Engineer: A tryptophan stands out among the arginines and lysines at this site on our target, a pyridoxamine 5'-phosphate oxidase N-terminal domain-containing protein from Actinomycetes.

The target sequence is: MASASNEPFGDAARAKYVQLTSYRKDGTAVSSPLWAASDGDVLFMWTTADSWKVKRIQRDPHVAVQACDARGHKVIGSPVNGTAEILDSVGTERVRGLITDKYGILGWLTVKGSQLRRGKSGTVGLAIRPASGSD

The starting antibody Fv is: VH: QVQLQQSGPRLVRPSQTLSLTCAISGDFLFFLVFYWSWIRQSPSRGLEWLGRTYPFDPDENDYAVSVKSRITVNPDTSRNQFTLQLNSVTPEDTALYYCARNEHFDYYFDIWGQGTLVTVSS VL: QSALTQPASVSGSPGQSITISCTGTSSDDDLLEDLSWYQQHPDKAPKVLLYEAINRPSGVSSRFSGSKSGNTASLTISGLQAEDQADYHCSSYASGGNYVFGGGTKLTVL

Modelled complex:
């Protein structure tokens, strides 16, 4: 059986907070900490649909992820490059389930509070897959 | 519908501790998963964020550098409220104090208390 | 310490459009993406009008709109009404974990 090299996101796959880096048109990196949940080789994240990070990913899906603290000040390990997909309503609902499973009752309350405040369409799931080694 | 109701003394003497309370009504179940902040306002400094509690992850409580040595923000989950304690006050701490809420994703304050004008004077 | 600069006052007449600026420093370029605007009437708490520079929460009139360009964010109030007379504040989350506020702008409706 292959060793730990089968875990493409390393510490980010298990961390409470994951720093997501996306890129402006001029190449400037912009980072923010998010909750994340892994499922297989995919790292799923959950964020607001009307955010600048979503706009950047819509234009350029290349991203990097790295385990961090809640404010993104302390980082753990090295960044891992990936490709982000913005999920539709069905995929986003699946991500809400993954977040609830990882973060327990408080995760469920956070998801429900968000839905009450901004509706189901106000948040969106991201599926982040490891870079294929081309780029 | 969530409302924030503030209470506490309006006059505090220099060197004493300023203590204020913010009670949350309406959305009780979500107290644990929001950020709860204190913000003050004075003519000379405008609006100034002081600190917050995050009951979901208390290691993420945080305070402004300018007051970090003197401030504590504590949740009280049994009473659905949170408090500000600011030690060793001086007249420069005279201000209108607000409590405010922000959600997990947000960097803005969507709900504010009514404000409490606190004067620090002998 | 304000990393966000606003004019001290602006004025306009009913029915006109006015714009209030909020300028960040070049040393913290991501301030404008997390920027919010608040309206504060006398003796009242601030009320959020916009978040992430351009987004309007439910219940806020479409007369309020936002934009950003370079290191400046702008709040535009169209169809100015007497009730718009208030103080307006911009705010953002600075890297390093601190919230910052602009100095505020007093809008007078003539």
């Amino acid at each position: 059986m292959a060793s730990a090299s089968n875990e493409p996101f390393g510490d980010a796959a298990r961390a409470k907070y994951v720093q997501l880096t996306s890129y402006r048109k001029d190449g400037t990196a912009v980072s923010s900490p998010l909750w994340a949940a892994s499922d297989g080789d995919v790292l799923f994240m959950w964020t607001t649909a009307d955010s600048w990070k979503v706009k950047r990913i819509q234009r350029d899906p290349h991203v990097a992820v790295q385990a961090c603290d809640a404010r993104g000040h302390k980082v753990i390990g090295s960044p891992v490059n990936g490709t982000a997909e913005i999920l539709d309503s069905v995929g986003t609902e699946r991500v809400r389930g993954l977040i609830t499973d990882k973060y327990g009752i408080l995760g469920w309350l956070t998801v429900k509070g968000s839905q009450l405040r901004r509706g189901k369409s106000g948040t969106v799931g991201l599926a982040i897959r490891p870079a294929s080694g081309s780029d | 519908q969530v409302q924030l109701q503030q209470s506490g003394p309006r006059l505090v003497r220099p060197s004493q501790t300023l203590s204020l309370t913010c009670a949350i009504s309406g959305d009780f179940l979500f107290f644990l998963v929001f950020y709860w902040s204190w913000i003050r306002q004075s003519p000379s400094r405008g609006l100034e964020w002081l600190g917050r509690t995050y009951p979901f992850d208390p290691d993420e409580n945080d305070y402004a550098v300018s007051v970090k040595s003197r401030i504590t923000v504590n949740p009280d989950t049994s009473r659905n409220q949170f408090t500000l304690q600011l030690n060793s006050v001086t007249p420069e701490d005279t201000a209108l104090y607000y409590c405010a809420r922000n959600e997990h994703f947000d960097y803005y304050f969507d709900i504010w208390g009514q404000g409490t004008l606190v004067t620090v004077s002998s | 310490q304000s990393a966000l600069t606003q004019p001290a006052s602006v004025s306009g007449s009913p029915g006109q459009s006015i714009t209030i600026s909020c300028t960040g420093t070049s040393s913290d370029d991501d301030l404008l993406e997390d920027l919010s605007w608040y309206q504060q009437h006398p003796d009242k708490a601030p009320k959020v009008l916009l978040y992430e520079a351009i987004n309007r929460p439910s219940g806020v009139s479409s007369r309020f709109s936002g934009s950003k360009s370079g290191n400046t964010a702008s709040l535009t109030i169209s169809g100015l009404q007497a009730e718009d007379q208030a103080d307006y504040h911009c705010s953002s989350y600075a890297s390093g974990g601190n919230y910052v506020f602009g100095g505020g702008t007093k809008l007078t409706v003539l």

Analyst: Every structure and binding outcome here is a computer prediction, not a measurement. Numbering is sequential along each chain. HC and LC mark the antibody's heavy and light chains, and unmarked residues are the target's.

Engineer: The first trial swaps HC proline 58 to leucine, LC tyrosine 93 to phenylalanine and LC glycine 96 to serine. The proline has no stable contact, the tyrosine rests against Arg71, and the glycine's backbone hydrogen-bonds to His73. Does that help, hurt or make no difference?

Analyst: It hurts predicted binding. LC Ser96 keeps the backbone bond and HC Leu58 finds no partner, while LC Phe93 and HC Arg52 stop packing against Arg71. That loss may matter, but no swap is isolated.

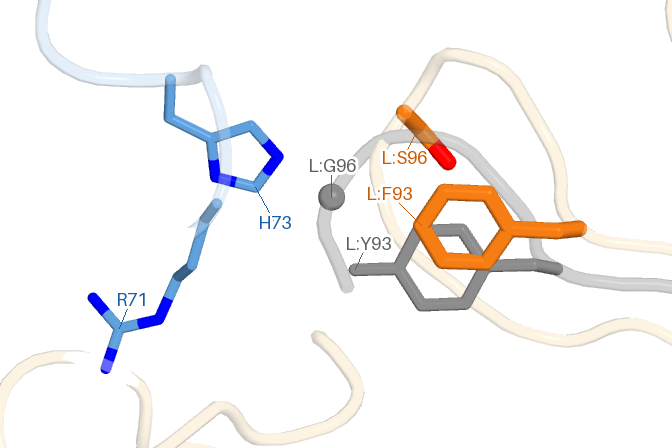
LC tyrosine 93 to phenylalanine and LC glycine 96 to serine, old side chains gray and new orange, with target Arg71 and His73 blue. Dashes in these pictures mark polar contacts in a single prediction; the text follows the consensus of the predictions, so the two can differ.

Engineer: Next are HC histidine 104 to isoleucine and HC aspartate 110 to glutamine. The histidine lies against Trp35 and Thr110; the aspartate has no lasting contact. Does this variant bind less well than the current lead?

Analyst: Yes, far less well in the prediction, with no reliable pose. Branched isoleucine may be a poor substitute for the flat, polar ring.

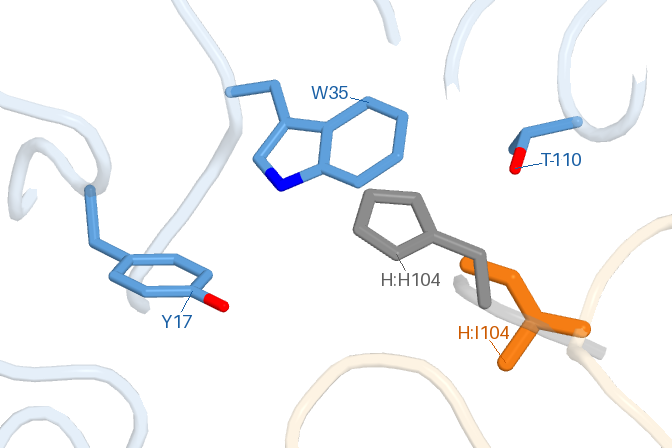
HC histidine 104 to isoleucine, with Tyr17, Trp35 and Thr110.

Engineer: Take HC histidine 104 to alanine, plus LC tyrosine 51 to alanine, where the tyrosine hydrogen-bonds to Asp50. Is affinity expected to increase?

Analyst: No, a large decrease is expected, and the pose is uncertain. Removing two contacting rings probably leaves gaps.

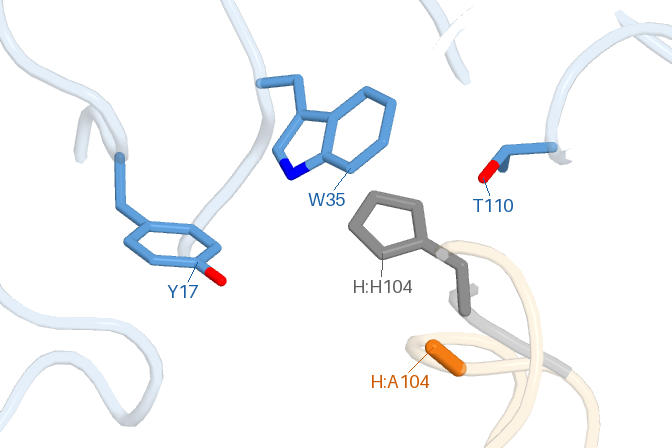
HC histidine 104 to alanine, overlaid on the earlier pose, with Tyr17, Trp35 and Thr110.

Engineer: Rate HC arginine 52 to isoleucine, HC aspartate 106 to tyrosine and LC aspartate 29 to glutamate. Respectively, the originals press against like-charged Arg71, form a salt bridge with Arg118 and graze Arg24.

Analyst: They hurt predicted binding badly, leaving no dependable pose. A bulky ring in place of the salt bridge is one possible cause.

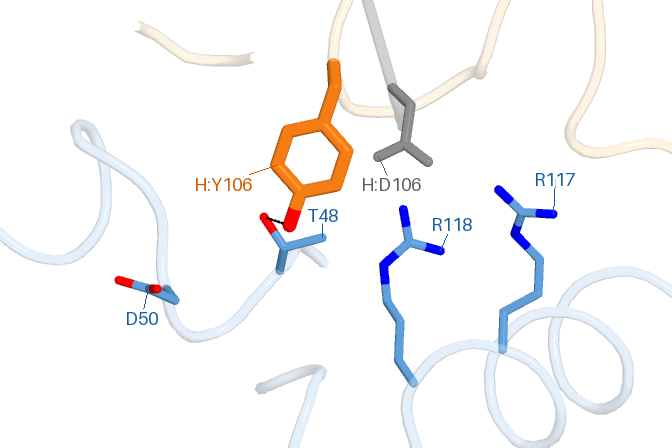
HC aspartate 106 to tyrosine, with Thr48, Asp50, Arg117 and Arg118.

Engineer: Consider HC aspartate 57 to asparagine and LC aspartate 29 to glycine. The former aspartate pairs with Lys16 and hydrogen-bonds to Tyr17; the latter brushes Arg24. Is binding weaker?

Analyst: Yes, it is predicted to be far weaker, with no trustworthy pose. Asparagine has a similar shape but no charge, so I suspect the Lys16 pairing, though glycine could also loosen the LC loop.

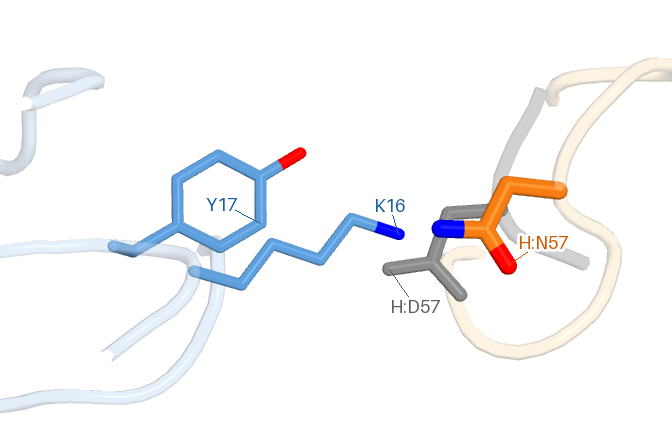
HC aspartate 57 to asparagine, with Lys16 and Tyr17.

Engineer: Should HC leucine 29 to arginine with LC aspartate 29 to valine increase affinity? The originals only skim Leu109 and Arg24, respectively.

Analyst: Yes, a large increase is expected, and this replaces the starting design as the current lead. HC Arg29 merely brushes Leu109 and Leu116, and LC Val29 has no stable contact, so their own contacts don't explain it. The benefit may be indirect, since HC Glu60 gains a salt bridge to Lys16 and a hydrogen bond to Tyr17.

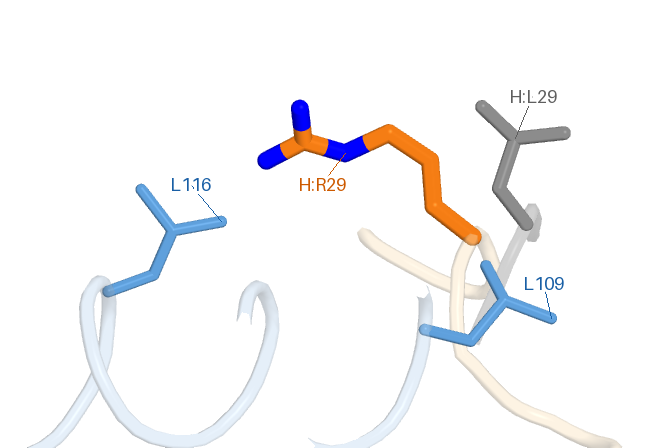
HC leucine 29 to arginine, with Leu109 and Leu116.

Engineer: Rate LC tyrosine 51 to lysine and LC glutamate 52 to isoleucine. The tyrosine hydrogen-bonds to Asp50; the glutamate lies along Ser51 and Trp52, hydrogen-bonding to the latter.

Analyst: Predicted neutral, so neither is kept. LC Lys51 loses Asp50, but LC Ile52 leans on it and retains a backbone bond to Trp52. That bond needs no particular side chain, which may explain the tolerance.

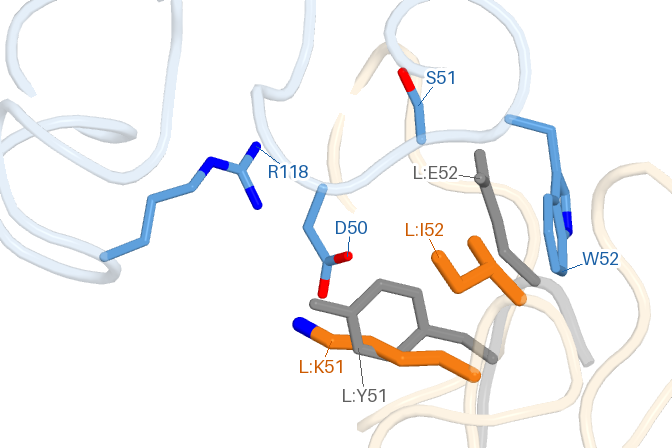
LC tyrosine 51 to lysine and LC glutamate 52 to isoleucine, with Asp50, Ser51 and Trp52.

Engineer: Now HC valine 33 to lysine and LC asparagine 55 to glycine. The valine nestles against Leu106 and Leu109; the asparagine hydrogen-bonds to Asp50's backbone. Does this bind less well?

Analyst: Yes, modelled binding is much poorer, with no clear pose. A charge among those leucines is probably costly, though losing the asparagine may contribute.

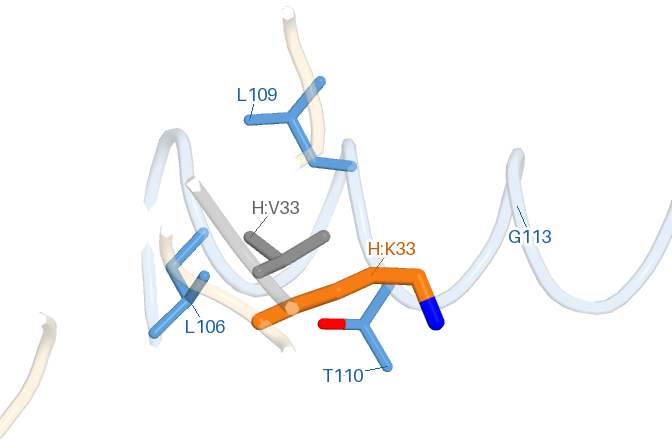
HC valine 33 to lysine, with Leu106, Leu109, Thr110 and Gly113.

Engineer: This trial combines HC aspartate 106 to glutamine, LC glutamate 52 to asparagine and LC isoleucine 54 to phenylalanine. The aspartate now bridges Arg117 and Arg118, and the other two contact Trp52. Is higher affinity expected?

Analyst: No, little change is expected, and the current lead stays. LC Asn52 keeps the backbone bond and LC Phe54 the packing with Trp52. HC Gln106 loses both salt bridges, perhaps tolerably because HC Glu103 still offers those arginines an acid.

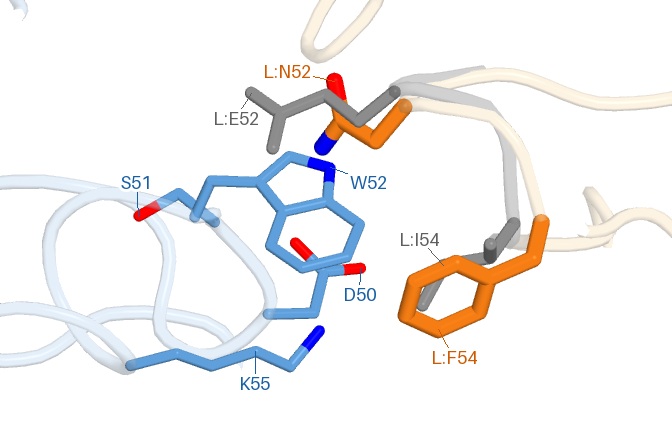
LC glutamate 52 to asparagine and LC isoleucine 54 to phenylalanine, with Ser51, Trp52 and Lys55.

Engineer: How do you rate HC glutamate 103 to alanine with HC aspartate 106 to glutamate? Both originals pair with Arg117 and Arg118.

Analyst: They help predicted binding, and both are kept. HC Ala103 hardly reaches Arg117, HC Glu106 bridges both arginines, and LC Tyr51 gains a hydrogen bond to Arg118. One well-placed acid in this stretch may serve better than two crowded ones.

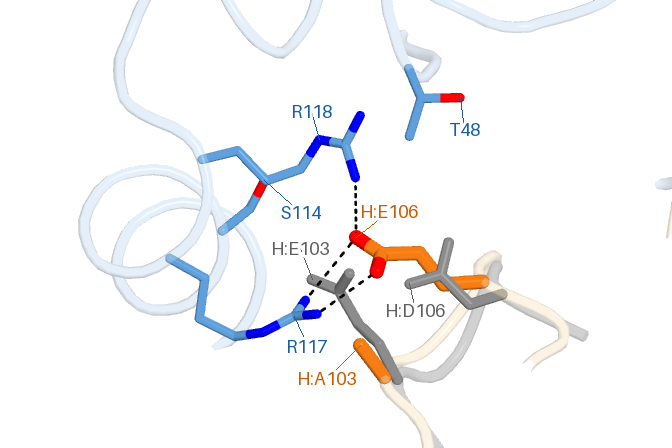
HC glutamate 103 to alanine and HC aspartate 106 to glutamate, with Thr48, Arg117 and Arg118.

Engineer: Next come HC tyrosine 54 to phenylalanine, LC aspartate 30 to asparagine and LC glycine 96 to threonine. The tyrosine grazes Trp35 and Leu106, the aspartate has no regular partner, and the glycine brushes His73. Is binding weaker?

Analyst: No, it is predicted to be stronger, and all three join the current lead. HC Phe54 settles against Leu106, LC Asn30 skims Val30 and Ser31, and LC Thr96 brushes His73. Nearby, LC Val29 gains a backbone bond to Arg24 and contact with Thr28. Shedding a hydroxyl may suit the oily Leu106, but the LC swaps could matter as much.

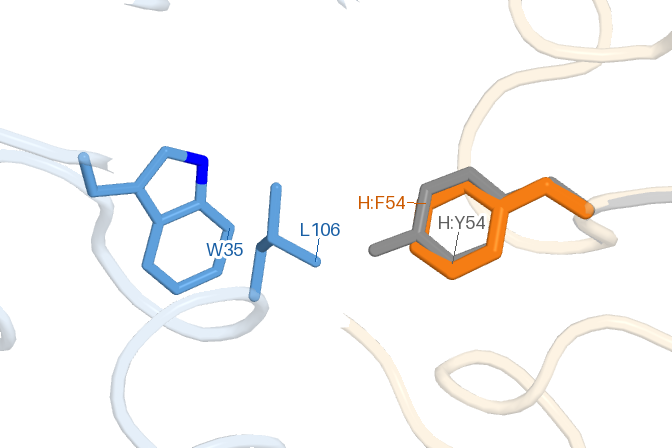
HC tyrosine 54 to phenylalanine, with Trp35 and Leu106.

Engineer: Is HC glutamate 106 to proline with LC valine 29 to aspartate expected to raise affinity? The glutamate contacts Thr48 and bridges Arg117 and Arg118; the valine meets Arg24 and Thr28.

Analyst: No, a steep drop is expected, and the pose is unresolved. Proline removes the charge and may distort the loop, while the aspartate may undo an earlier gain.

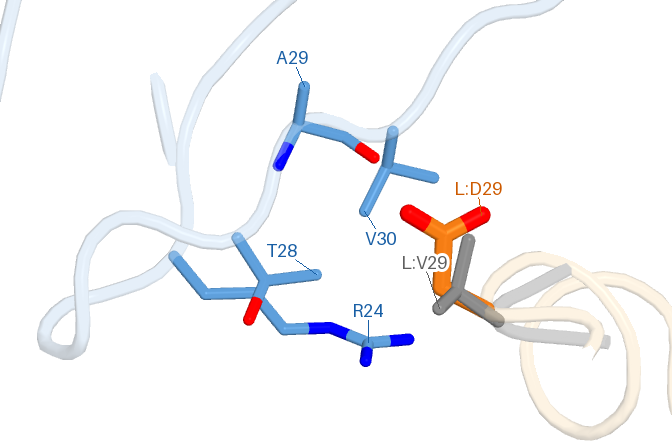
LC valine 29 to aspartate, overlaid on the earlier pose, with Arg24, Thr28 and Val30.

Engineer: Rate HC histidine 104 to tyrosine, HC tyrosine 107 to valine and LC asparagine 30 to threonine. The histidine now hydrogen-bonds to Tyr17 and rests on Trp35. HC Tyr107 grazes Pro33, and the asparagine skims Val30 and Ser31.

Analyst: They hurt predicted binding severely, leaving no credible pose. Every trial replacing HC His104 fares badly, suggesting its size and polarity suit this spot, though each includes other swaps.

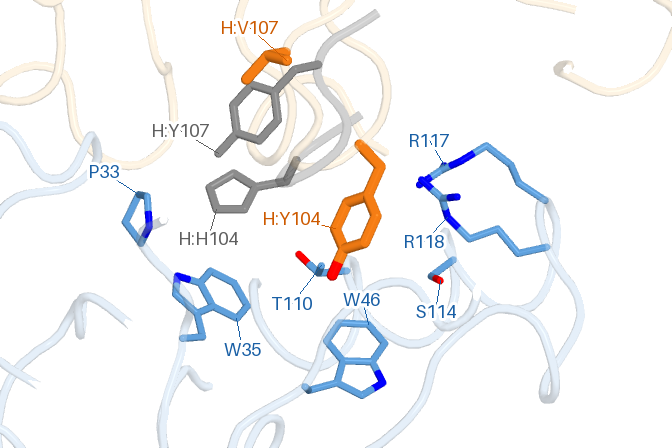
HC histidine 104 to tyrosine and HC tyrosine 107 to valine, with Pro33, Trp35, Trp46 and Thr110.

Engineer: Take HC phenylalanine 34 to methionine and LC asparagine 30 to histidine. The ring lies against Arg117; the asparagine lightly touches Val30 and Ser31. Does this bind less well?

Analyst: No, about as well in the prediction, so neither is kept. HC Met34 still contacts Arg117, suggesting a ring is optional there. LC His30 hydrogen-bonds to Ser31's backbone, but HC Tyr108 and HC Asp110 lose their bonds to Arg117, so gains and losses may cancel.

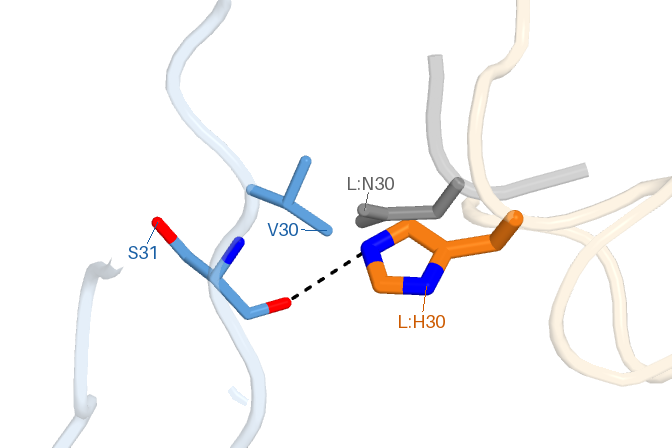
LC asparagine 30 to histidine, with Val30 and Ser31.

Engineer: Which design is best overall?

Analyst: The one carrying HC Arg29, HC Phe54, HC Ala103, HC Glu106, LC Val29, LC Asn30 and LC Thr96. Its interface is confidently modelled, and its predicted binding is far better than the starting design's.

Its sequence is: VH: QVQLQQSGPRLVRPSQTLSLTCAISGDFRFFLVFYWSWIRQSPSRGLEWLGRTFPFDPDENDYAVSVKSRITVNPDTSRNQFTLQLNSVTPEDTALYYCARNAHFEYYFDIWGQGTLVTVSS VL: QSALTQPASVSGSPGQSITISCTGTSSDVNLLEDLSWYQQHPDKAPKVLLYEAINRPSGVSSRFSGSKSGNTASLTISGLQAEDQADYHCSSYASTGNYVFGGGTKLTVL

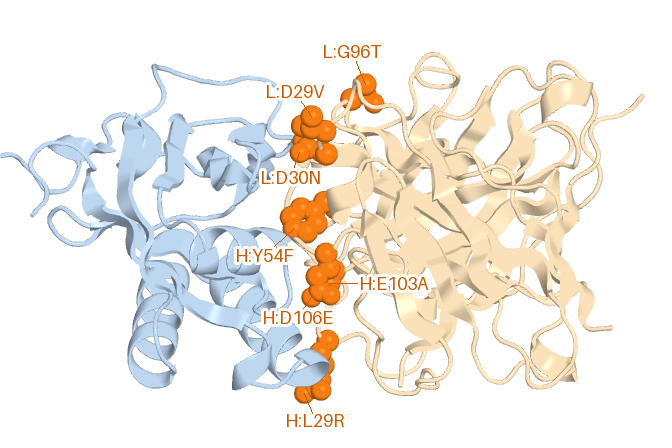
The whole final complex, target pale blue and binder pale orange, with side chains that differ from the start as orange spheres.

Engineer: What does this target want from a binder?

Analyst: The predictions favor hydrophobic side chains at HC positions 30, 33, 54 and 56, against the helical face around Leu106 and Leu109. They favor HC His104 and HC Phe105 beside Tyr17 and Trp35, acids at HC positions 57 and 60 facing Lys16, and HC Glu106 reaching Arg117 and Arg118. The LC does well with uncharged residues at its positions 29 and 30, and holds Trp52 through packing and backbone bonds that tolerate varied side chains.

Since the swaps come in groups, individual blame is an inference. Still, the predictions argue against replacing HC His104, neutralizing HC Asp57, placing lysine at HC position 33, or putting proline or tyrosine at HC position 106.